# Side-chain edits at the interface of a minibinder with Acetobacterium flavodoxin

The binder covered a largely helical surface of flavodoxin from Acetobacterium, formed by helices near both ends of the target chain and by adjoining loops. Leucine, alanine and phenylalanine side chains lay there alongside lysines and acidic residues. The binder, a 71-residue minibinder, met this surface mainly through its helices 1 and 3. All structures and binding outcomes described here were computed, and none came from an assay.

Target sequence: MMKTAVIYATKTKHSKKLAEAIGLFLNTTAQDIAKNPALDDVDLLFIVGGIYGGASMPELLSYIKTFEAPMPKYAALVTSCASGSQRQTVVCNILEEKGVKVLDEFVCKGRILFVSATHPNAKDLKAAIDFAQKIVAGV

Starting binder sequence: DPLLDILQGLVDIAAEDPYAARREAKRQLRILREEGAPSEVDYRSARAGIMAILKEVEDMIEEQEAAEGNQ

Here is the predicted structure of the unmutated complex.
Amino acid sequence: MMKTAVIYATKTKHSKKLAEAIGLFLNTTAQDIAKNPALDDVDLLFIVGGIYGGASMPELLSYIKTFEAPMPKYAALVTSCASGSQRQTVVCNILEEKGVKVLDEFVCKGRILFVSATHPNAKDLKAAIDFAQKIVAGV
Amino acid sequence: DPLLDILQGLVDIAAEDPYAARREAKRQLRILREEGAPSEVDYRSARAGIMAILKEVEDMIEEQEAAEGNQ
Repeated sequence: MMKTAVIYATKTKHSKKLAEAIGLFLNTTAQDIAKNPALDDVDLLFIVGGIYGGASMPELLSYIKTFEAPMPKYAALVTSCASGSQRQTVVCNILEEKGVKVLDEFVCKGRILFVSATHPNAKDLKAAIDFAQKIVAGV
Repeated sequence: DPLLDILQGLVDIAAEDPYAARREAKRQLRILREEGAPSEVDYRSARAGIMAILKEVEDMIEEQEAAEGNQ
């Protein structure tokens, strides 16, 4: 049985909303890194993060640097950025240095044009859920 | 894509009437529970997508009611 967790780091609601949708698909609660969650017995970790000014939040980098054994075996990255092309490269590098295998990364532009900027559009929501399914199926 | 059509329809309803979108999302969840889906993955995906929108719609309603309560 593969134990999964979802964490998010965001200055906006967009990454939180995507993380919550992925958590619903995985039947787990998405956890805010600001609450310093303990990730015990995790095999597969989804990290949902925004790119701000070309970089991940410093708080996310600090949180991941504190990971101690036993490490998650796998990670998958879900990345929100205004350009639609930036990635969580530093997160990926830190995880791989710590022995966590990063399986894949989904990048979305993160436009939320529902009624307010806080709501994912239906296409991005569907794509994030499809990504989570693909990752789980591949492990 | 049938799931995307459902999700887009819910978003379109919510843009005009979040109370109607809440009712419709709950209806879609009931149908899913009673009729199932072609596969377990399709079921989980549909449930996750519809529930995510329901949570957004409930946030919209809460914000709207809080704003009305300040009058």

Each variant was made from the parent, meaning the best design up to that point, and compared with it. Its edits were carried forward only where stated. Flavodoxin residues are marked as the target's, and all others belong to the binder.

## Helix 1 and the charged residues of helix 3

The edit A15->V enlarged a helix 1 alanine that only grazed target F114. Predicted binding was far weaker. The variant could not be placed on the target with confidence. Valine's branched side chain suits a helix less well than alanine, which may have mattered, but the contacts offered no explanation.

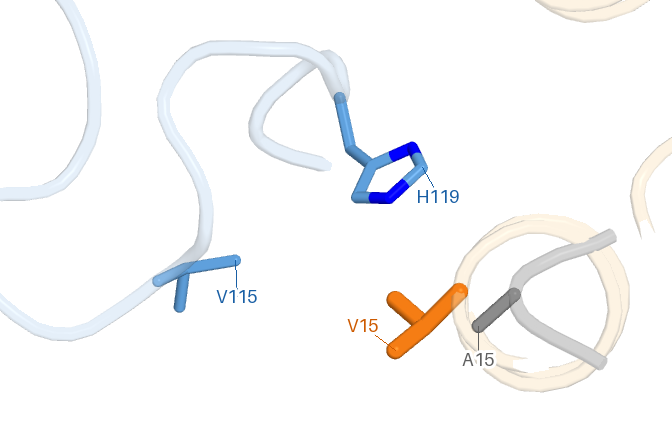
A15->V near target V115 and H119, with the old side chain in gray, the new one in orange and target residues in blue. Throughout, dashed lines are the polar contacts of just the one model drawn; some don't hold up in repeat predictions, and the text doesn't count them.

Q8, also in helix 1, rested against target A122 before the edit Q8->R. The predicted effect was large and negative, and no reliable binding arrangement emerged. A longer, positively charged side chain may have fitted poorly at the start of a target helix that carried lysines of its own.

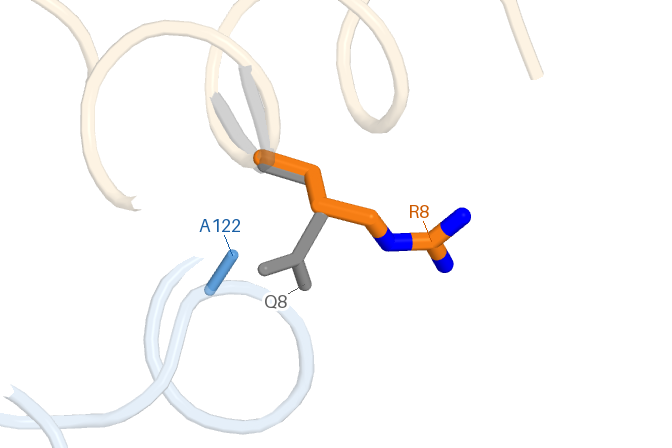
Q8->R beside target A122, with the variant laid onto the parent's pose.

R44->A + E56->K changed two charged residues of helix 3. R44 had lain against target F25 and hydrogen-bonded to its backbone. E56 had formed a salt bridge with target K17, hydrogen-bonded to target H119, and touched target H119 and P120. The pair made predicted binding much weaker and left the binder's position uncertain. Reversing the charge beside target K17 was a plausible cause, though it could not be separated from the loss of the arginine.

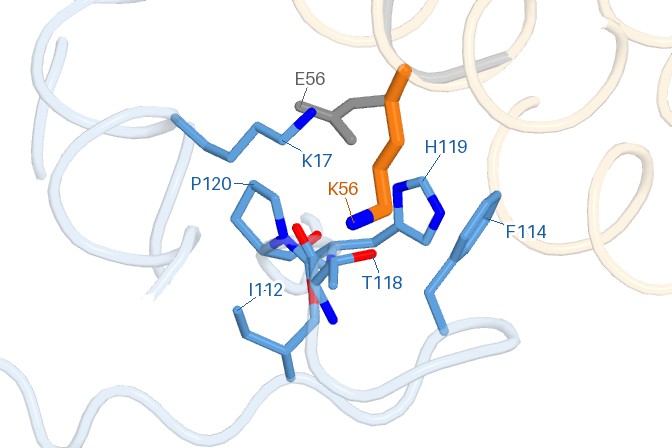
E56->K overlaid on the parent's pose, with target K17, I112, F114, T118, H119 and P120.

L4->Y put an aromatic ring in place of a helix 1 leucine that contacted target A122. Predicted binding was weaker. The tyrosine still met target A122 and also reached target K123, so the contacts did not explain the decline. Reaching more of the target was not in itself a benefit.

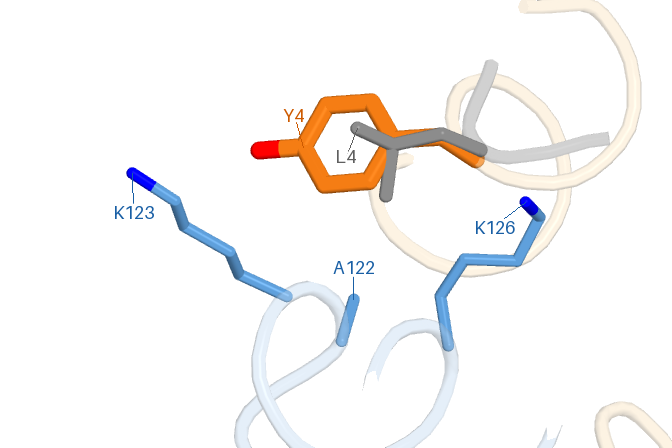
L4->Y with target A122, K123 and K126.

## Helix 3 against target F25 and L125

S45->A removed the hydroxyl from a helix 3 serine that sat against target F25. The predicted effect was large and positive, and this variant became the parent. A45 kept the contact with target F25, while A52 lost its contact with target A21. Alanine probably offered the phenyl ring a better nonpolar partner, and it also favors a helix more than serine does.

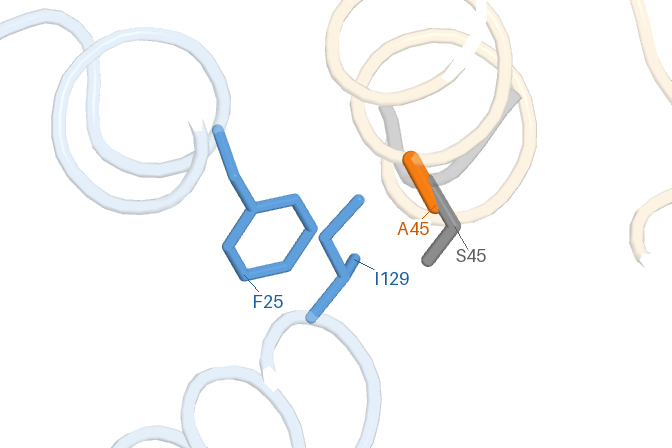
S45->A next to target F25 and I129.

Two turns further along, I53 leaned on target L125. With I53->F, predicted binding became far weaker. The ring only brushed target F114 and L125, and Q8 came away from target A122, although A52 regained target A21. The larger, flat side chain apparently could not reproduce the fit of isoleucine, despite being hydrophobic too.

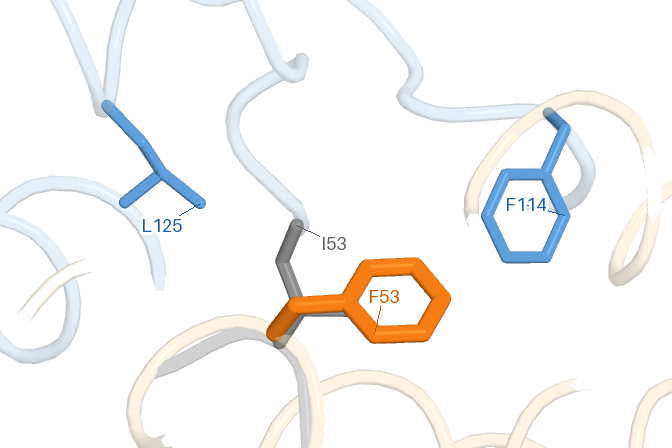
I53->F with target F114 and L125.

## Contacts around target K126, L125 and K17

L3->W replaced a helix 1 leucine that lay along target K126. The edit had a strongly negative predicted effect. Tryptophan found no consistent contact with the target. Elsewhere, A52 met target A21 and D1 moved away from the like charge of target D130. The bulky ring seemed unable to settle against the lysine as leucine had.

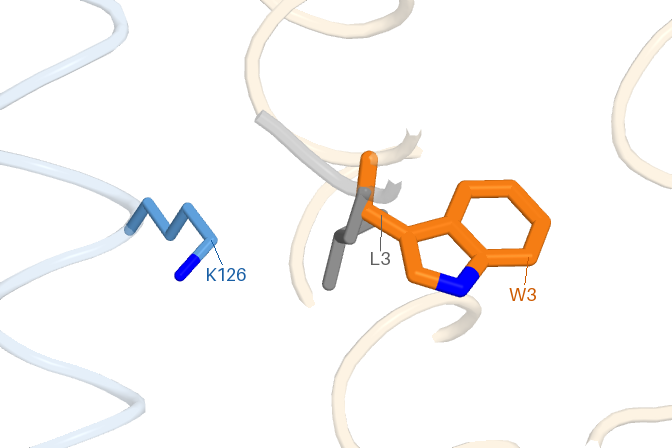
L3->W beside target K126.

L4->E + E56->I added a negative charge to helix 1 and removed one from helix 3. In this parent, L4 touched target A122 and K126, while E56 lay against target K17 and H119 and formed a salt bridge with that lysine. Predicted binding was much weaker. E4 reached only target K123, and V41 lost target F25. I56 contacted target K17, H119 and P120 but could not form a salt bridge. Either edit could have been responsible.

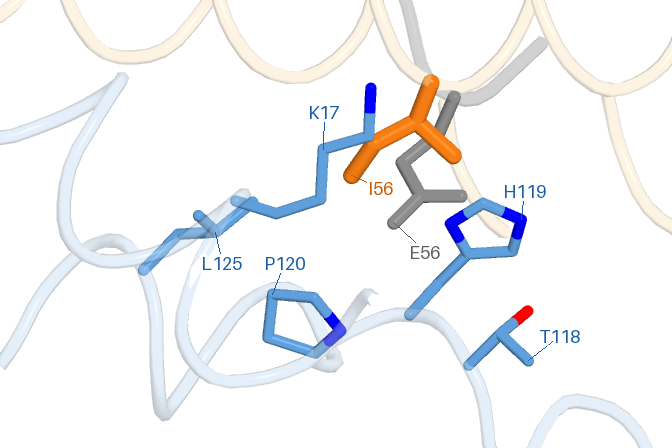
E56->I, from the paired edit, among target K17, T118, H119, P120 and L125.

I53->Y exchanged the isoleucine on target L125 for a hydroxyl-bearing ring. The predicted effect was negative and large, with no dependable placement of the binder. Together with the phenylalanine variant, this suggested that position 53 did not accommodate an aromatic ring.

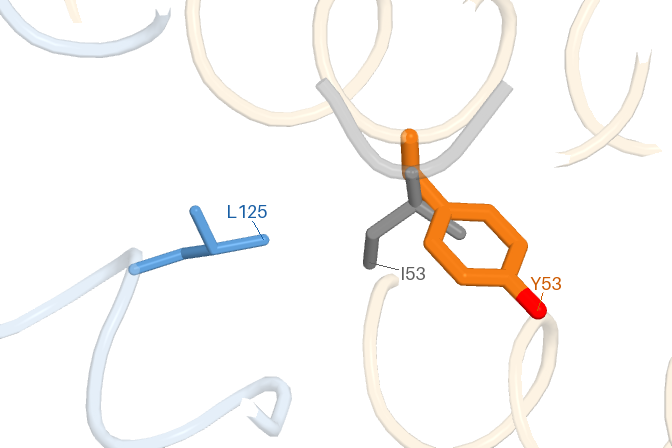
I53->Y next to target L125.

E56->I was then made alone, removing the glutamate that paired with target K17 and touched target H119. Far weaker predicted binding followed, and the complex could not be modelled with confidence. This edit was therefore harmful without any change at L4, most likely because the target lysine lost a charged partner.

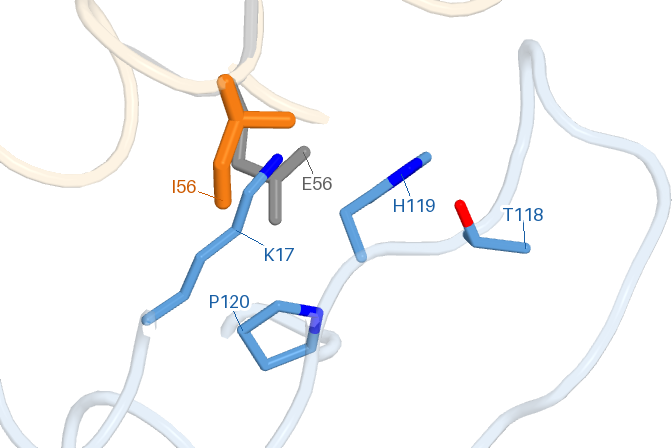
E56->I alone, laid onto the parent's pose with target K17, T118, H119 and P120.

D1->N + D59->Y replaced two aspartates. D1, in the N-terminal loop, had formed a salt bridge with target K126 while lying close to target D130, and D59 in helix 3 had paired with target K17. The combined predicted effect was strongly negative, and the binding geometry was uncertain. Losing the salt bridges may have outweighed any relief of repulsion from target D130, but neither edit was tested alone.

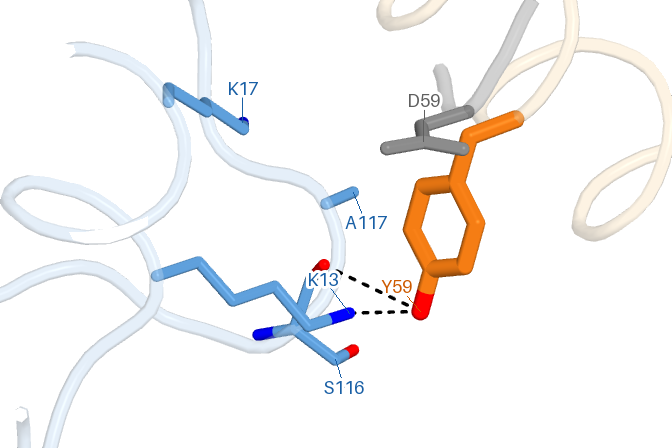
D59->Y near target K13, K17, S116 and A117.

## The face of helix 3 and its neighbors

A52->K + I53->V altered adjacent helix 3 residues that both contacted target L125. Binding was predicted to be far weaker, and no convincing complex was obtained. A charge beside the target leucine, a shorter side chain at position 53, or both may have disrupted the nonpolar packing.

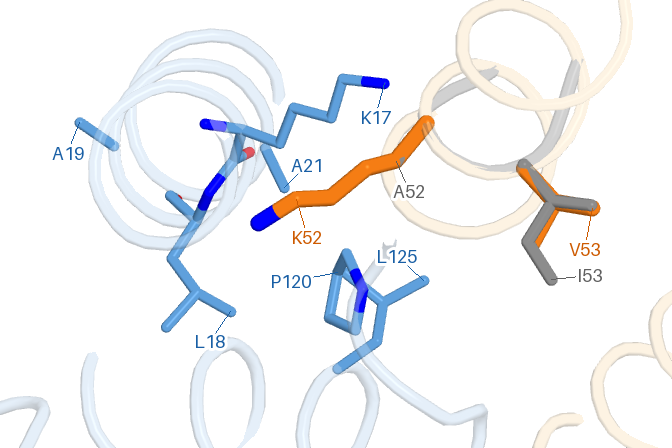
A52->K + I53->V superimposed on the parent's pose, with target K17, L18, A19, A21, P120 and L125.

Q8->S + V41->G shortened a helix 1 residue that touched target A122 and a helix 3 residue that touched target F25 and Q133. The pair had a large negative predicted effect. Both new residues scarcely reached those partners. L4 also lost target K126, while A52 gained target A21 and D1 drew away from target D130. Reduced packing was a likely cause, perhaps with glycine loosening the helix, though each edit's share was unknown.

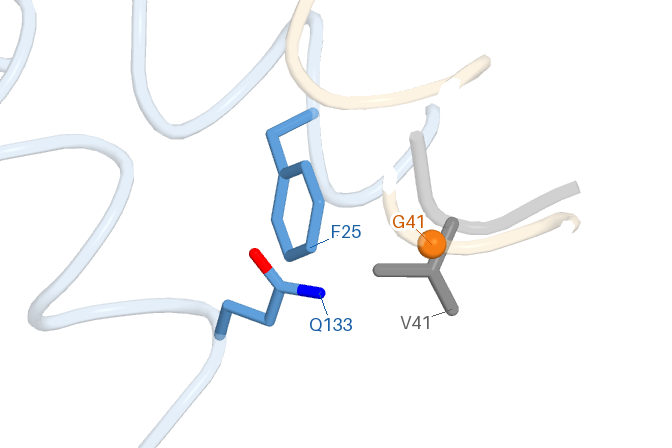
V41->G with target F25 and Q133.

D1->W + G49->F introduced aromatic rings at the aspartate paired with target K126 and at a helix 3 glycine in faint contact with target L125 and I129. Predicted binding was much weaker, and the binder had no well-defined position. Phenylalanine may have crowded a close approach between helices, but the loss of the D1 salt bridge could also have accounted for the result.

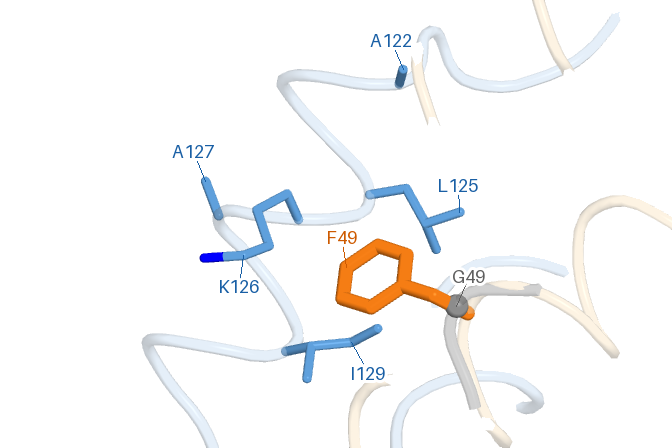
G49->F laid onto the parent's pose, with target A122, L125, K126, A127 and I129.

A52->Y placed a ring on helix 3 where alanine had contacted only target L125. Predicted binding was far stronger, and the variant became the parent, with A45 retained. Y52 reached target K17, L18, A21 and I112 while keeping target L125. Nearby, R47 gained target L24, K55 gained target K17, A48 shifted from target L24 to target A21, and E56 left target H119. The tyrosine probably filled a largely nonpolar hollow between the target helices that alanine had left open.

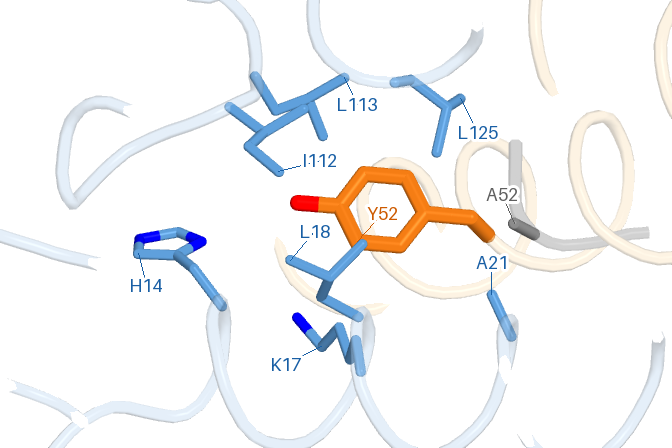
A52->Y among target H14, K17, L18, A21, I112, L113 and L125.

A14->V + K55->W changed a helix 1 alanine resting on target F114 and a helix 3 lysine that touched target K17 and formed a salt bridge with target E20. The predicted effect was positive, and both edits were kept. V14 stayed on target F114, and W55 spread over target K17, E20 and A21. Q8 traded its packing on target A122 for contact with target N121 and hydrogen bonds to the backbone of target P120 and A122. L4 lost target K123, and L7 lost target L125. Broader packing and the new hydrogen bonds may have outweighed the lost salt bridge, but neither edit could be credited separately.

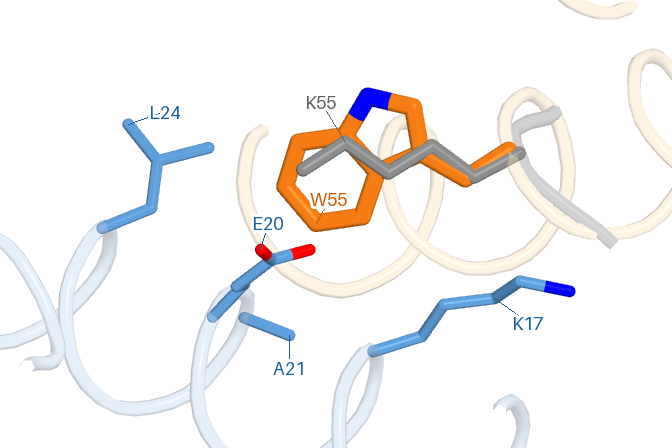
K55->W with target K17, E20, A21 and L24.

## The interface as a whole

The best design carried A14->V + S45->A + A52->Y + K55->W. Its predicted binding was far stronger than that of the starting design, and its interface was modelled with confidence.

Final binder sequence: DPLLDILQGLVDIVAEDPYAARREAKRQLRILREEGAPSEVDYRAARAGIMYILWEVEDMIEEQEAAEGNQ

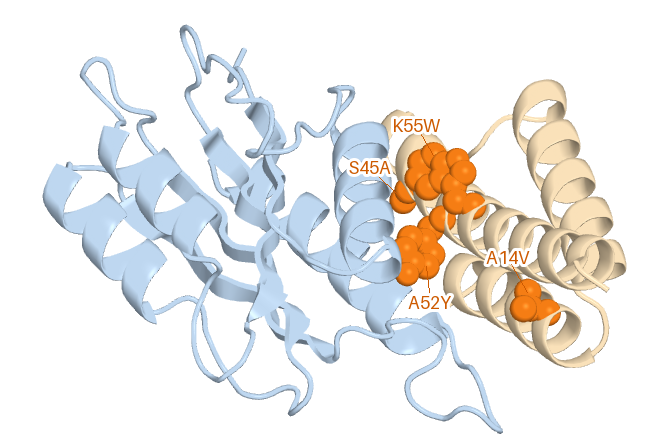
The whole final complex, with the target in pale blue, the binder in pale orange and side chains that differ from the start as orange spheres.

The predictions favored a helix 3 face with side chains sized to each site: alanine at 45 against target F25, tyrosine at 52 between target L18 and L125, and isoleucine at 53 on target L125. As a pair, valine at 14 on target F114 and tryptophan at 55 across target K17, E20 and A21 were also favored. Around this core, the predictions preferred leucines at 3 and 4 along target K126, glutamine at 8 by the target backbone, and glutamate at 56 opposite target K17. Support for keeping D1, V41, R44, G49 and D59 came only from paired edits.

The predictions argued against aromatic rings at 53, tryptophan at 3, tyrosine at 4, arginine at 8, valine at 15 and loss of the negative charge at 56. Added bulk appeared to help only where the target had room for it.